Scientist: How does a small helical binder grip a site made mostly of loops, where methionines, prolines and glycines lie among a few charged side chains? The target is a bacterial blue (type 1) copper domain-containing protein, and the minibinder has 68 residues.

The target sequence is: MAIVACSGGDKNAQQTSATQNDTAAAPATQNTGAATTAAGAAAPITGTIHEVKMIGDGQTYKFDPAKITIKKGDGIKWVMVSGGPHNVAFLNTPDAAKSQLSANMSSQMKELTSPMMMNPNETYTVSFANVPAGTYDYHCEPHAAMGMTGSVTVQ

The starting binder is: NKEELLEMIEEGAKEVGPELRPPFNSFIDWLLKSDYSMKQKMKLLKFEVKELKKELKKLKKKKRKANQ

Computed backbone of the complex, before any changes:
């Protein structure tokens, strides 16, 4: 019965993985630190991906566009164009949004902060799925004092 | 190491010149306060100096034309 390979093993694991939704149990109790670590619950982009360019020439440093409005479920792709290094670091993020936004940001160097992008055409994409409606300010850490700031409004 | 980073900062300041010292100083202030590893700080500094040197050349050409 080679078929047994039918993997009866109950890969129902799915259920079991569903197990993992048992969830119940644990997750809820983690509203404190764990809620903020809902990092295991990244929400994929289901809508439009908007592009924001990161540009610098030694005198002027900017995100283009600097302000953008998007819908829940959309994403933003930041593109390194010139004058790096550049990154995206969210500022003063409301506590209610921190865990979901963090879960949606890969490879964070520190809280709500993207890696440094140095090569032209390098990109960093963030989903805003499940992020509460509101306006989220950010800046480029190395060039913030030169005015390199932006904001995204999620509706 | 820290000593090497400080030497790179001093050399970078000379290379970018007074014309681009303000953006250079702003970058250094951030860099020294940041939590990046020493290896990463040196990489970022080298890259910033390279970019500012490109801009310095452009700025000096513009100044010569304006003075003529």
């Amino acid at each position: 019965m080679a078929i047994v390979a039918c993997s009866g093993g109950d890969k129902n694991a799915q259920q079991t993985s569903a197990t993992q939704n048992d969830t119940a149990a644990a997750p809820a109790t983690q509203n404190t630190g764990a809620a903020t670590t809902a990092a295991g619950a990244a929400a994929p982009i289901t809508g439009t991906i908007h592009e924001v360019k990161m540009i610098g020439d030694g005198q002027t440093y900017k995100f283009d566009p600097a302000k953008i409005t998007i819908k829940k479920g959309d994403g933003i792709k930041w593109v390194m164009v010139s004058g790096g290094p550049h990154n995206v670091a969210f500022l003063n993020t409301p506590d209610a949004a921190k865990s979901q936004l963090s879960a949606n940001m890969s490879s964070q160097m520190k809280e709500l902060t993207s890696p440094m992008m140095m090569n032209p055409n390098e990109t960093y994409t963030v989903s805003f799925a499940n992020v509460p409606a509101g306006t989220y300010d950010y800046h480029c850490e190395p060039h913030a004092a030169m005015g390199m700031t932006g904001s995204v409004t999620v509706q | 190491n820290k000593e090497e980073l400080l030497e790179m900062i001093e050399e970078g300041a000379k290379e970018v010149g007074p014309e681009l010292r303000p953006p250079f100083n702003s970058f250094i202030d951030w860099l020294l306060k940041s939590d990046y590893s020493m290896k990463q700080k040196m990489k970022l500094l080298k890259f910033e100096v390279k970019e500012l040197k490109k801009e310095l050349k452009k700025l000096k050409k513009k100044k010569r034309k304006a003075n003529q």

Colleague: It has to cover nonpolar surface while accommodating the polar groups nearby. However plausible they sound, all the structures and binding effects here are computed, not measured.

Scientist: The start is our working design. Binder W30, in helix 2, rests against target M116, E141 and P142. Would W30→K make a stronger or weaker binder?

Colleague: Much weaker, by prediction. The candidate cannot be placed reliably on the target, probably because a flexible, charged lysine cannot replace the broad indole ring.

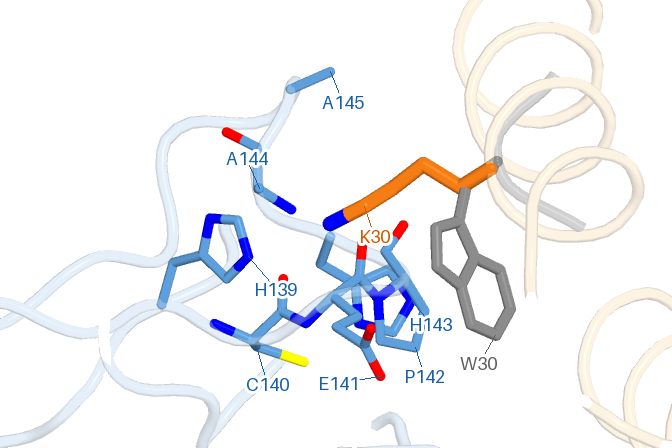
W30→K near target E141, P142 and H143, with the old side chain gray, the new one orange and target residues blue. Each close-up shows one of several predicted models, with close polar atoms joined by dashes; the text goes by what most predictions agree on, which may be fewer bonds.

Scientist: Binder L44, in helix 3, touches target P85 and M116. Does L44→R leave binding better or worse?

Colleague: Neither; predicted binding is about equal, so leucine stays. The binder sits differently, with arginine against target M109 and forming a salt bridge to E141, which may offset losing the leucine contacts.

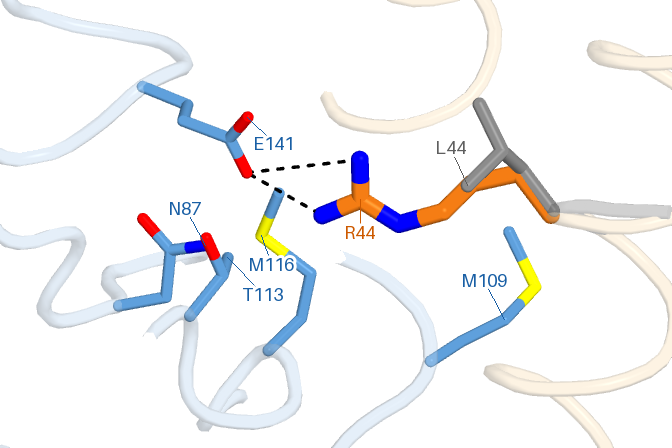
L44→R near target M109, M116 and E141, with the old binder overlaid on the new pose.

Scientist: In helix 3, binder K43 contacts target M118, while binder E51 grazes target G83 and G84. With K43→L + E51→L, would binding remain the same?

Colleague: No, it is expected to decrease. L51 settles against both glycines, but L43 has no stable partner. Elsewhere, binder P22 and S26 gain contacts while F27, Y36 and L44 lose some. Neither mutation can be blamed alone.

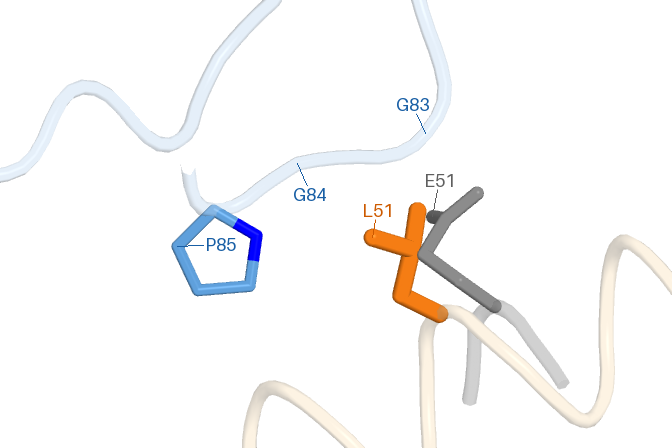
E51→L beside target G83, G84 and P85.

Scientist: Binder E55, in helix 3, lies against target D57 and G58. Should I prioritize E55→D?

Colleague: Yes; predicted binding rises, and D55 enters the working design. It keeps both contacts and adds a hydrogen bond to the backbone of target G58. The shorter side chain probably holds its carboxylate at a more suitable distance.

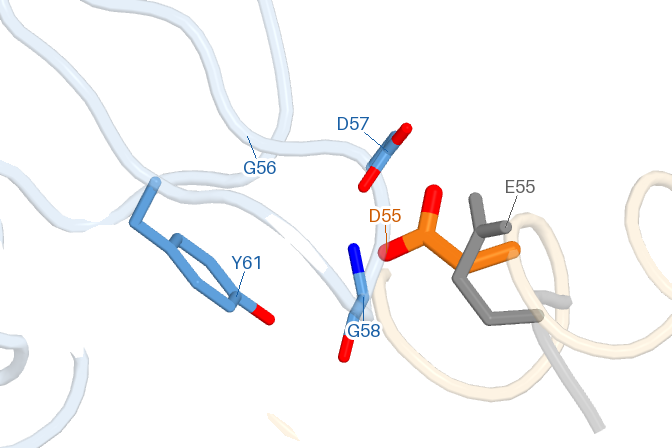
E55→D beside target D57, G58 and Y61.

Scientist: Binder F27, in helix 2, covers target P85 and P142, and binder L59, in helix 3, meets target Q59. Is F27→W + L59→V stronger or weaker?

Colleague: Far weaker, as modelled. V59 still reaches target Q59, but W27 only skims target P85, P142, H143 and M146, and binder P23 and K43 lose contacts. The larger ring may fit poorly, though its effect isn't isolated.

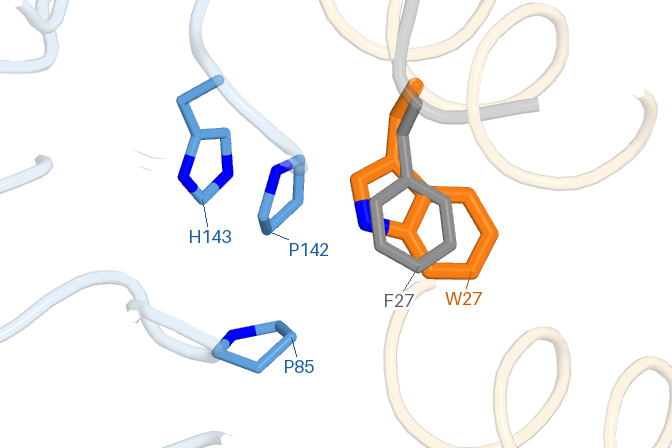
F27→W beside target P85, P142 and H143.

Scientist: Binder E51 brushes target G83 and G84, and its helix 3 neighbor L52 brushes target G58 and Y61. Is binding better or worse with E51→D + L52→F?

Colleague: Much worse, in the prediction. D51 contacts target G83 and hydrogen-bonds to the G84 backbone, F52 meets target G58, and binder D35 and Y36 gain interactions. However, binder P23 loses target Y61 and M146, and binder F27 loses target P85. The gains may come at the expense of helix 2 packing.

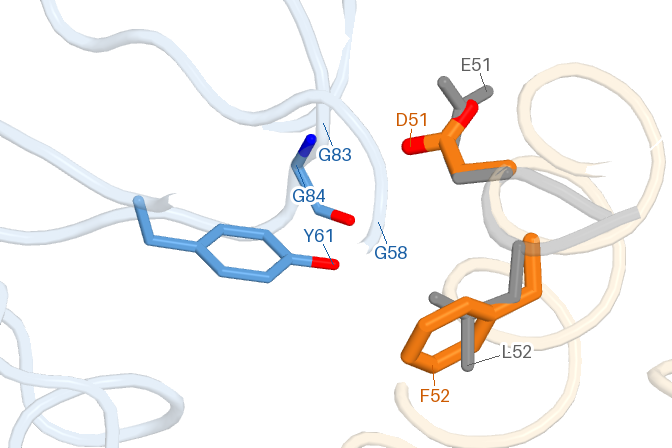
E51→D + L52→F near target G58, Y61, G83 and G84.

Scientist: In helix 3, binder E48 hydrogen-bonds to target H143, and binder D55 to the target's G58 backbone. Would binding stay the same with E48→K + D55→E?

Colleague: Yes, about the same by prediction, so neither is kept. K48 hydrogen-bonds to target Y61 and H143, while E55 loses the backbone bond. Since D55→E undoes a favorable mutation, the lysine may be compensating.

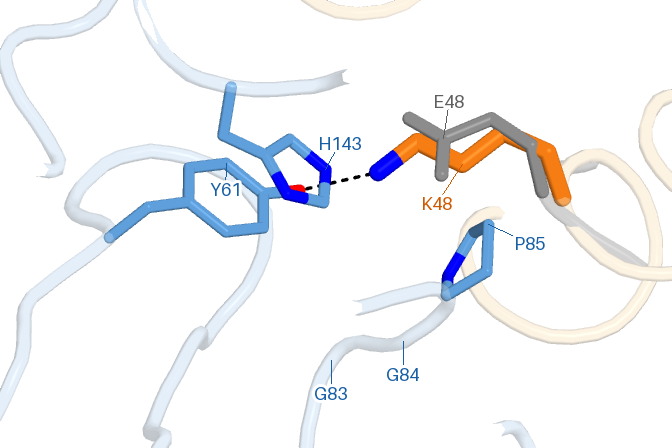
E48→K near target Y61, P85 and H143.

Scientist: Binder P23, in helix 2, sits against target Y61 and M146. Does P23→L deserve priority?

Colleague: No; computed binding falls. Leucine keeps both partners and adds target G58, but among other shifts, binder F27 loses target P85. Proline's compact ring or constrained backbone may seat the helix better.

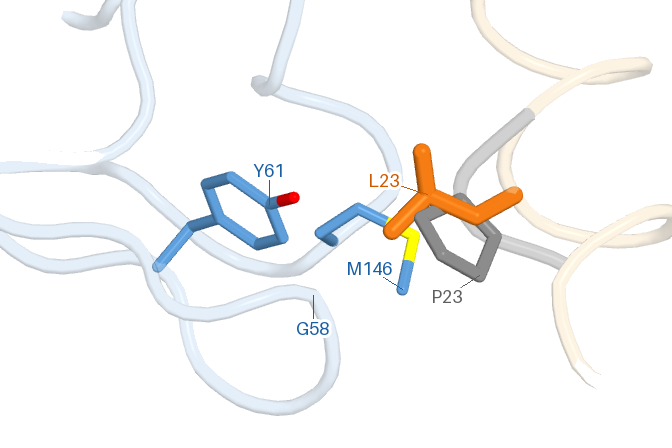
P23→L beside target G58, Y61 and M146.

Scientist: In the working design, binder L44 touches target P85 and M118. Would you call L44→K stronger or weaker?

Colleague: Far weaker in the prediction, with no dependable binding arrangement. A charge is probably costly on this nonpolar patch. Arginine finds an alternative pose with a salt bridge, which lysine apparently does not.

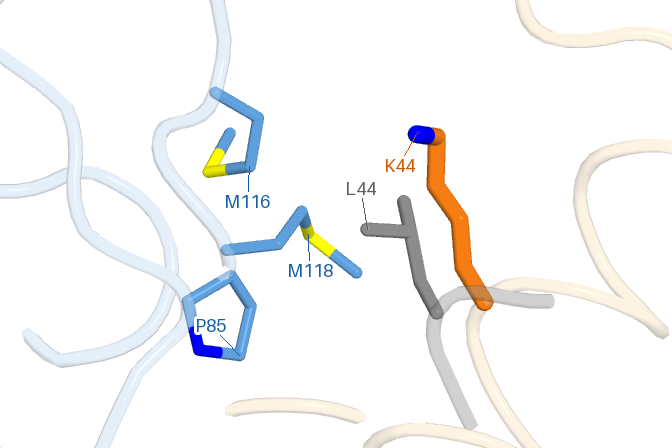
L44→K near target P85, M116 and M118.

Scientist: Binder F47, in helix 3, lies over target G84, P85 and M118. Tell me whether F47→V binds better or worse.

Colleague: Better, as computed, so V47 is carried forward. Valine retains target P85 and M118. Binder D35 gains a salt bridge to target K110, and binder Y36 contacts and hydrogen-bonds to target E141, although binder P23 loses target Y61. Less bulk may let the binder's loop settle closer.

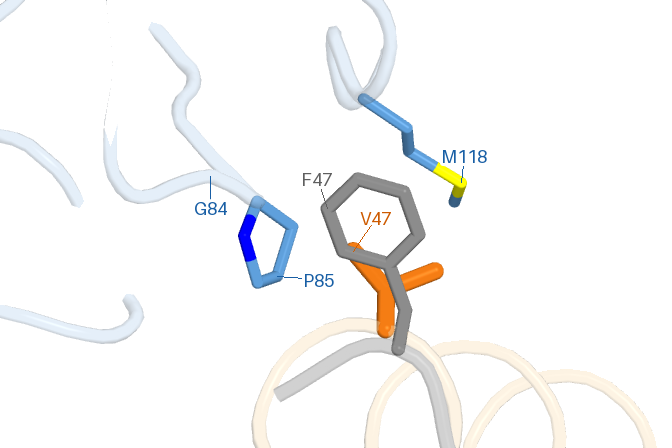
F47→V beside target G84, P85 and M118.

Scientist: Binder S26, in helix 2, touches target M146, while binder K60, in helix 3, has no consistent partner. Would S26→L + K60→R leave binding unchanged?

Colleague: No, predicted binding increases, and both join the working design. L26 spans target A145 and M146, while R60 remains unengaged. Added nonpolar packing is the likelier cause, but the mutations aren't assessed separately.

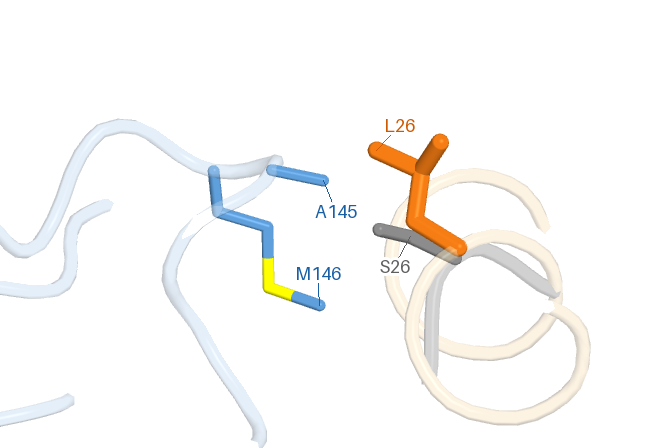
S26→L beside target A145 and M146.

Scientist: Binder loop residue D35 forms that salt bridge with target K110. Should I prioritize D35→E?

Colleague: No particular reason; expected binding hardly changes, and D35 stays. Glutamate makes no lasting contact, and binder Y36 also loses target K110, suggesting that the bridge contributes little.

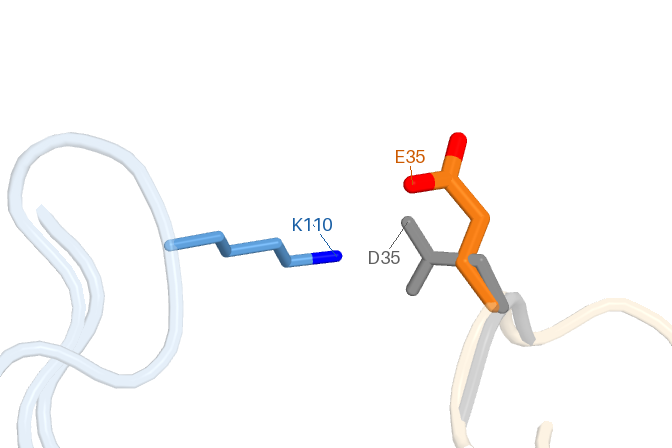
D35→E near target K110.

Scientist: Binder E51 now rests on target G83. Is E51→A stronger or weaker?

Colleague: Neither; the prediction is comparable, so E51 remains. Alanine touches the same glycine, which suggests the carboxylate is dispensable.

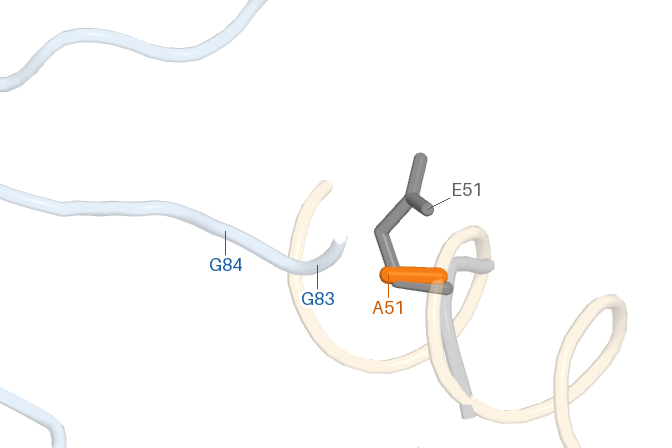
E51→A beside target G83 and G84.

Scientist: Binder loop residue L20 contacts target G58, and binder K43 lies along target M118. Does L20→F + K43→R bind better or worse?

Colleague: Neither; modelled binding looks about equal, and the pair is set aside. F20 adds target Q59, R43 keeps target M118, and binder E51 gains target G84. Those extra contacts bring no evident benefit.

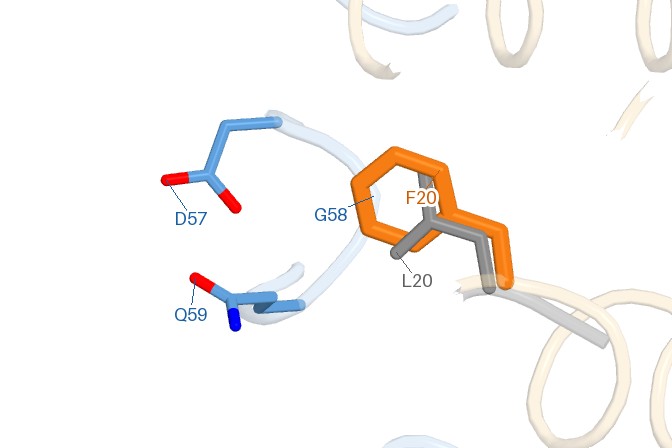
L20→F beside target D57, G58 and Q59.

Scientist: Binder L26 covers target A145 and M146. If L26→M were the only difference, would binding remain the same?

Colleague: Yes, roughly, by prediction, so leucine stays. Methionine reaches the same residues, and either nonpolar side chain seems adequate.

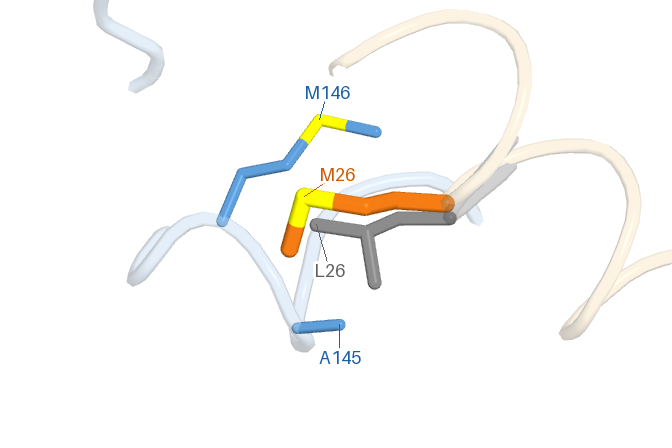
L26→M beside target A145 and M146.

Scientist: Binder D35 pairs with target K110, and binder L44 now contacts target P85 and M116. Is D35→Y + L44→M worth prioritizing?

Colleague: No; predicted binding falls sharply. The candidate adopts another pose, where neither new residue holds a target contact. Either mutation could be responsible.

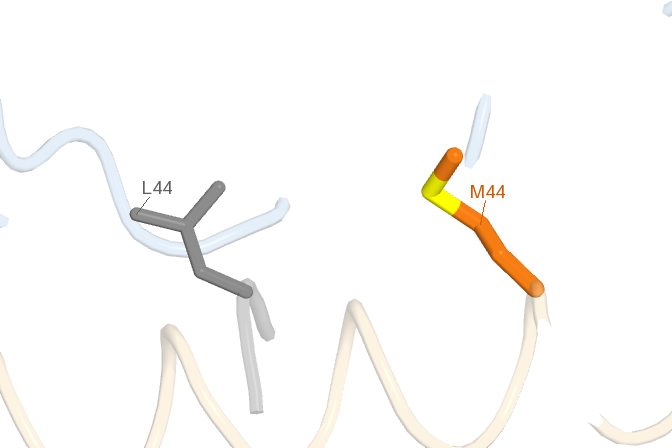
L44→M, with the old binder overlaid on the new pose.

Scientist: Binder F27 now leans on target P142. Would F27→M be stronger or weaker?

Colleague: Neither; computed binding is similar, and F27 is retained. Methionine keeps that contact, though binder P23 loses target M146. An aromatic ring appears unnecessary here.

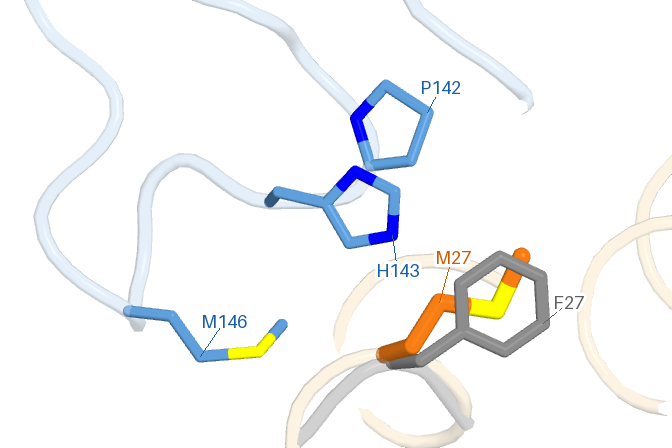
F27→M near target P142, H143 and M146.

Scientist: Binder L44 sits on target P85 and M116, while binder E48 touches and hydrogen-bonds to target H143. Is L44→P + E48→D better or worse?

Colleague: Much worse, as predicted. The pose shifts, both new residues disengage, and binder L20, P23 and L26 lose contacts. Proline may distort helix 3, and aspartate may be too short to reach the histidine, but their effects can't be separated.

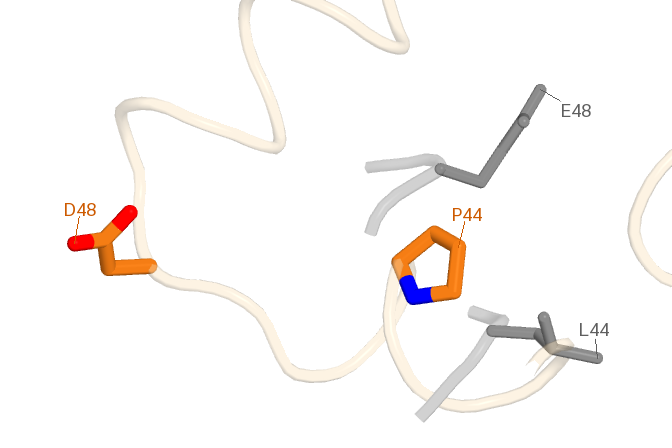
L44→P + E48→D, with the old binder overlaid on the new pose.

Scientist: If D35→F alone replaced the binder's salt-bridge partner for target K110, would binding remain the same?

Colleague: No, it is predicted to drop greatly. The binder sits differently, and F35 finds no stable partner. Glutamate loses the bridge without penalty, so the likelier problem is a bulky, uncharged ring in this loop. That might also apply to the tyrosine candidate.

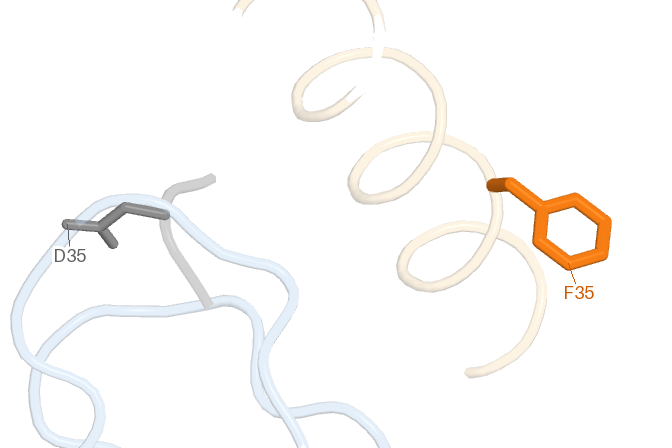
D35→F, with the old binder overlaid on the new pose.

Scientist: Which design comes out best overall?

Colleague: The working design carrying S26→L + F47→V + E55→D + K60→R. It is predicted to bind far better than the start, with a confidently modelled interface.

Its sequence is: NKEELLEMIEEGAKEVGPELRPPFNLFIDWLLKSDYSMKQKMKLLKVEVKELKKDLKKLRKKKRKANQ

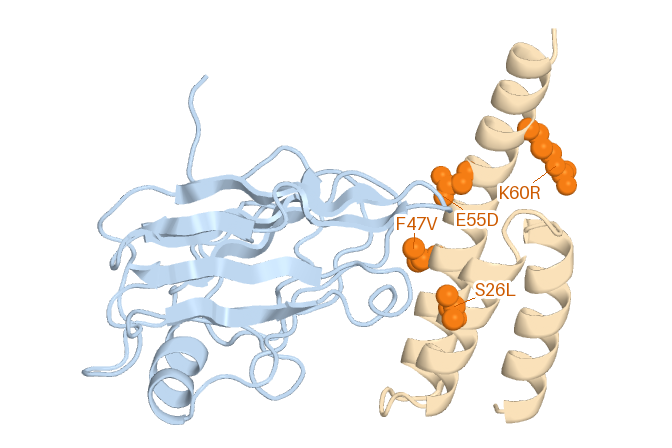
The whole final complex, with the target pale blue, the binder pale orange and side chains that differ from the start as orange spheres.

Scientist: So what does this target want from a binder?

Colleague: The predictions favor a nonpolar center with carefully sized side chains. Binder W30 supplies a broad ring against target M116, E141 and P142. Binder L44 and V47 cover target P85, M116 and M118, with valine preferred to phenylalanine at 47. In helix 2, the favored choices are proline at 23 against target M146, leucine or methionine at 26 against target A145 and M146, and phenylalanine or methionine at 27 against target P142.

Around that center, they favor polar groups with suitable reach, most clearly binder D55 at the target's G58 backbone. Binder Y36 and E48 also make modelled hydrogen bonds, to target E141 and H143 respectively, and either acidic residue suits binder position 35.

The predictions argue against lysine at binder 30 or 44, leucine at 23 and phenylalanine at 35. Tryptophan at 27 and proline at 44 are also suspect, though seen only in paired mutations. Above all, they disfavor adding a local contact at the cost of the packing across the rest of the site.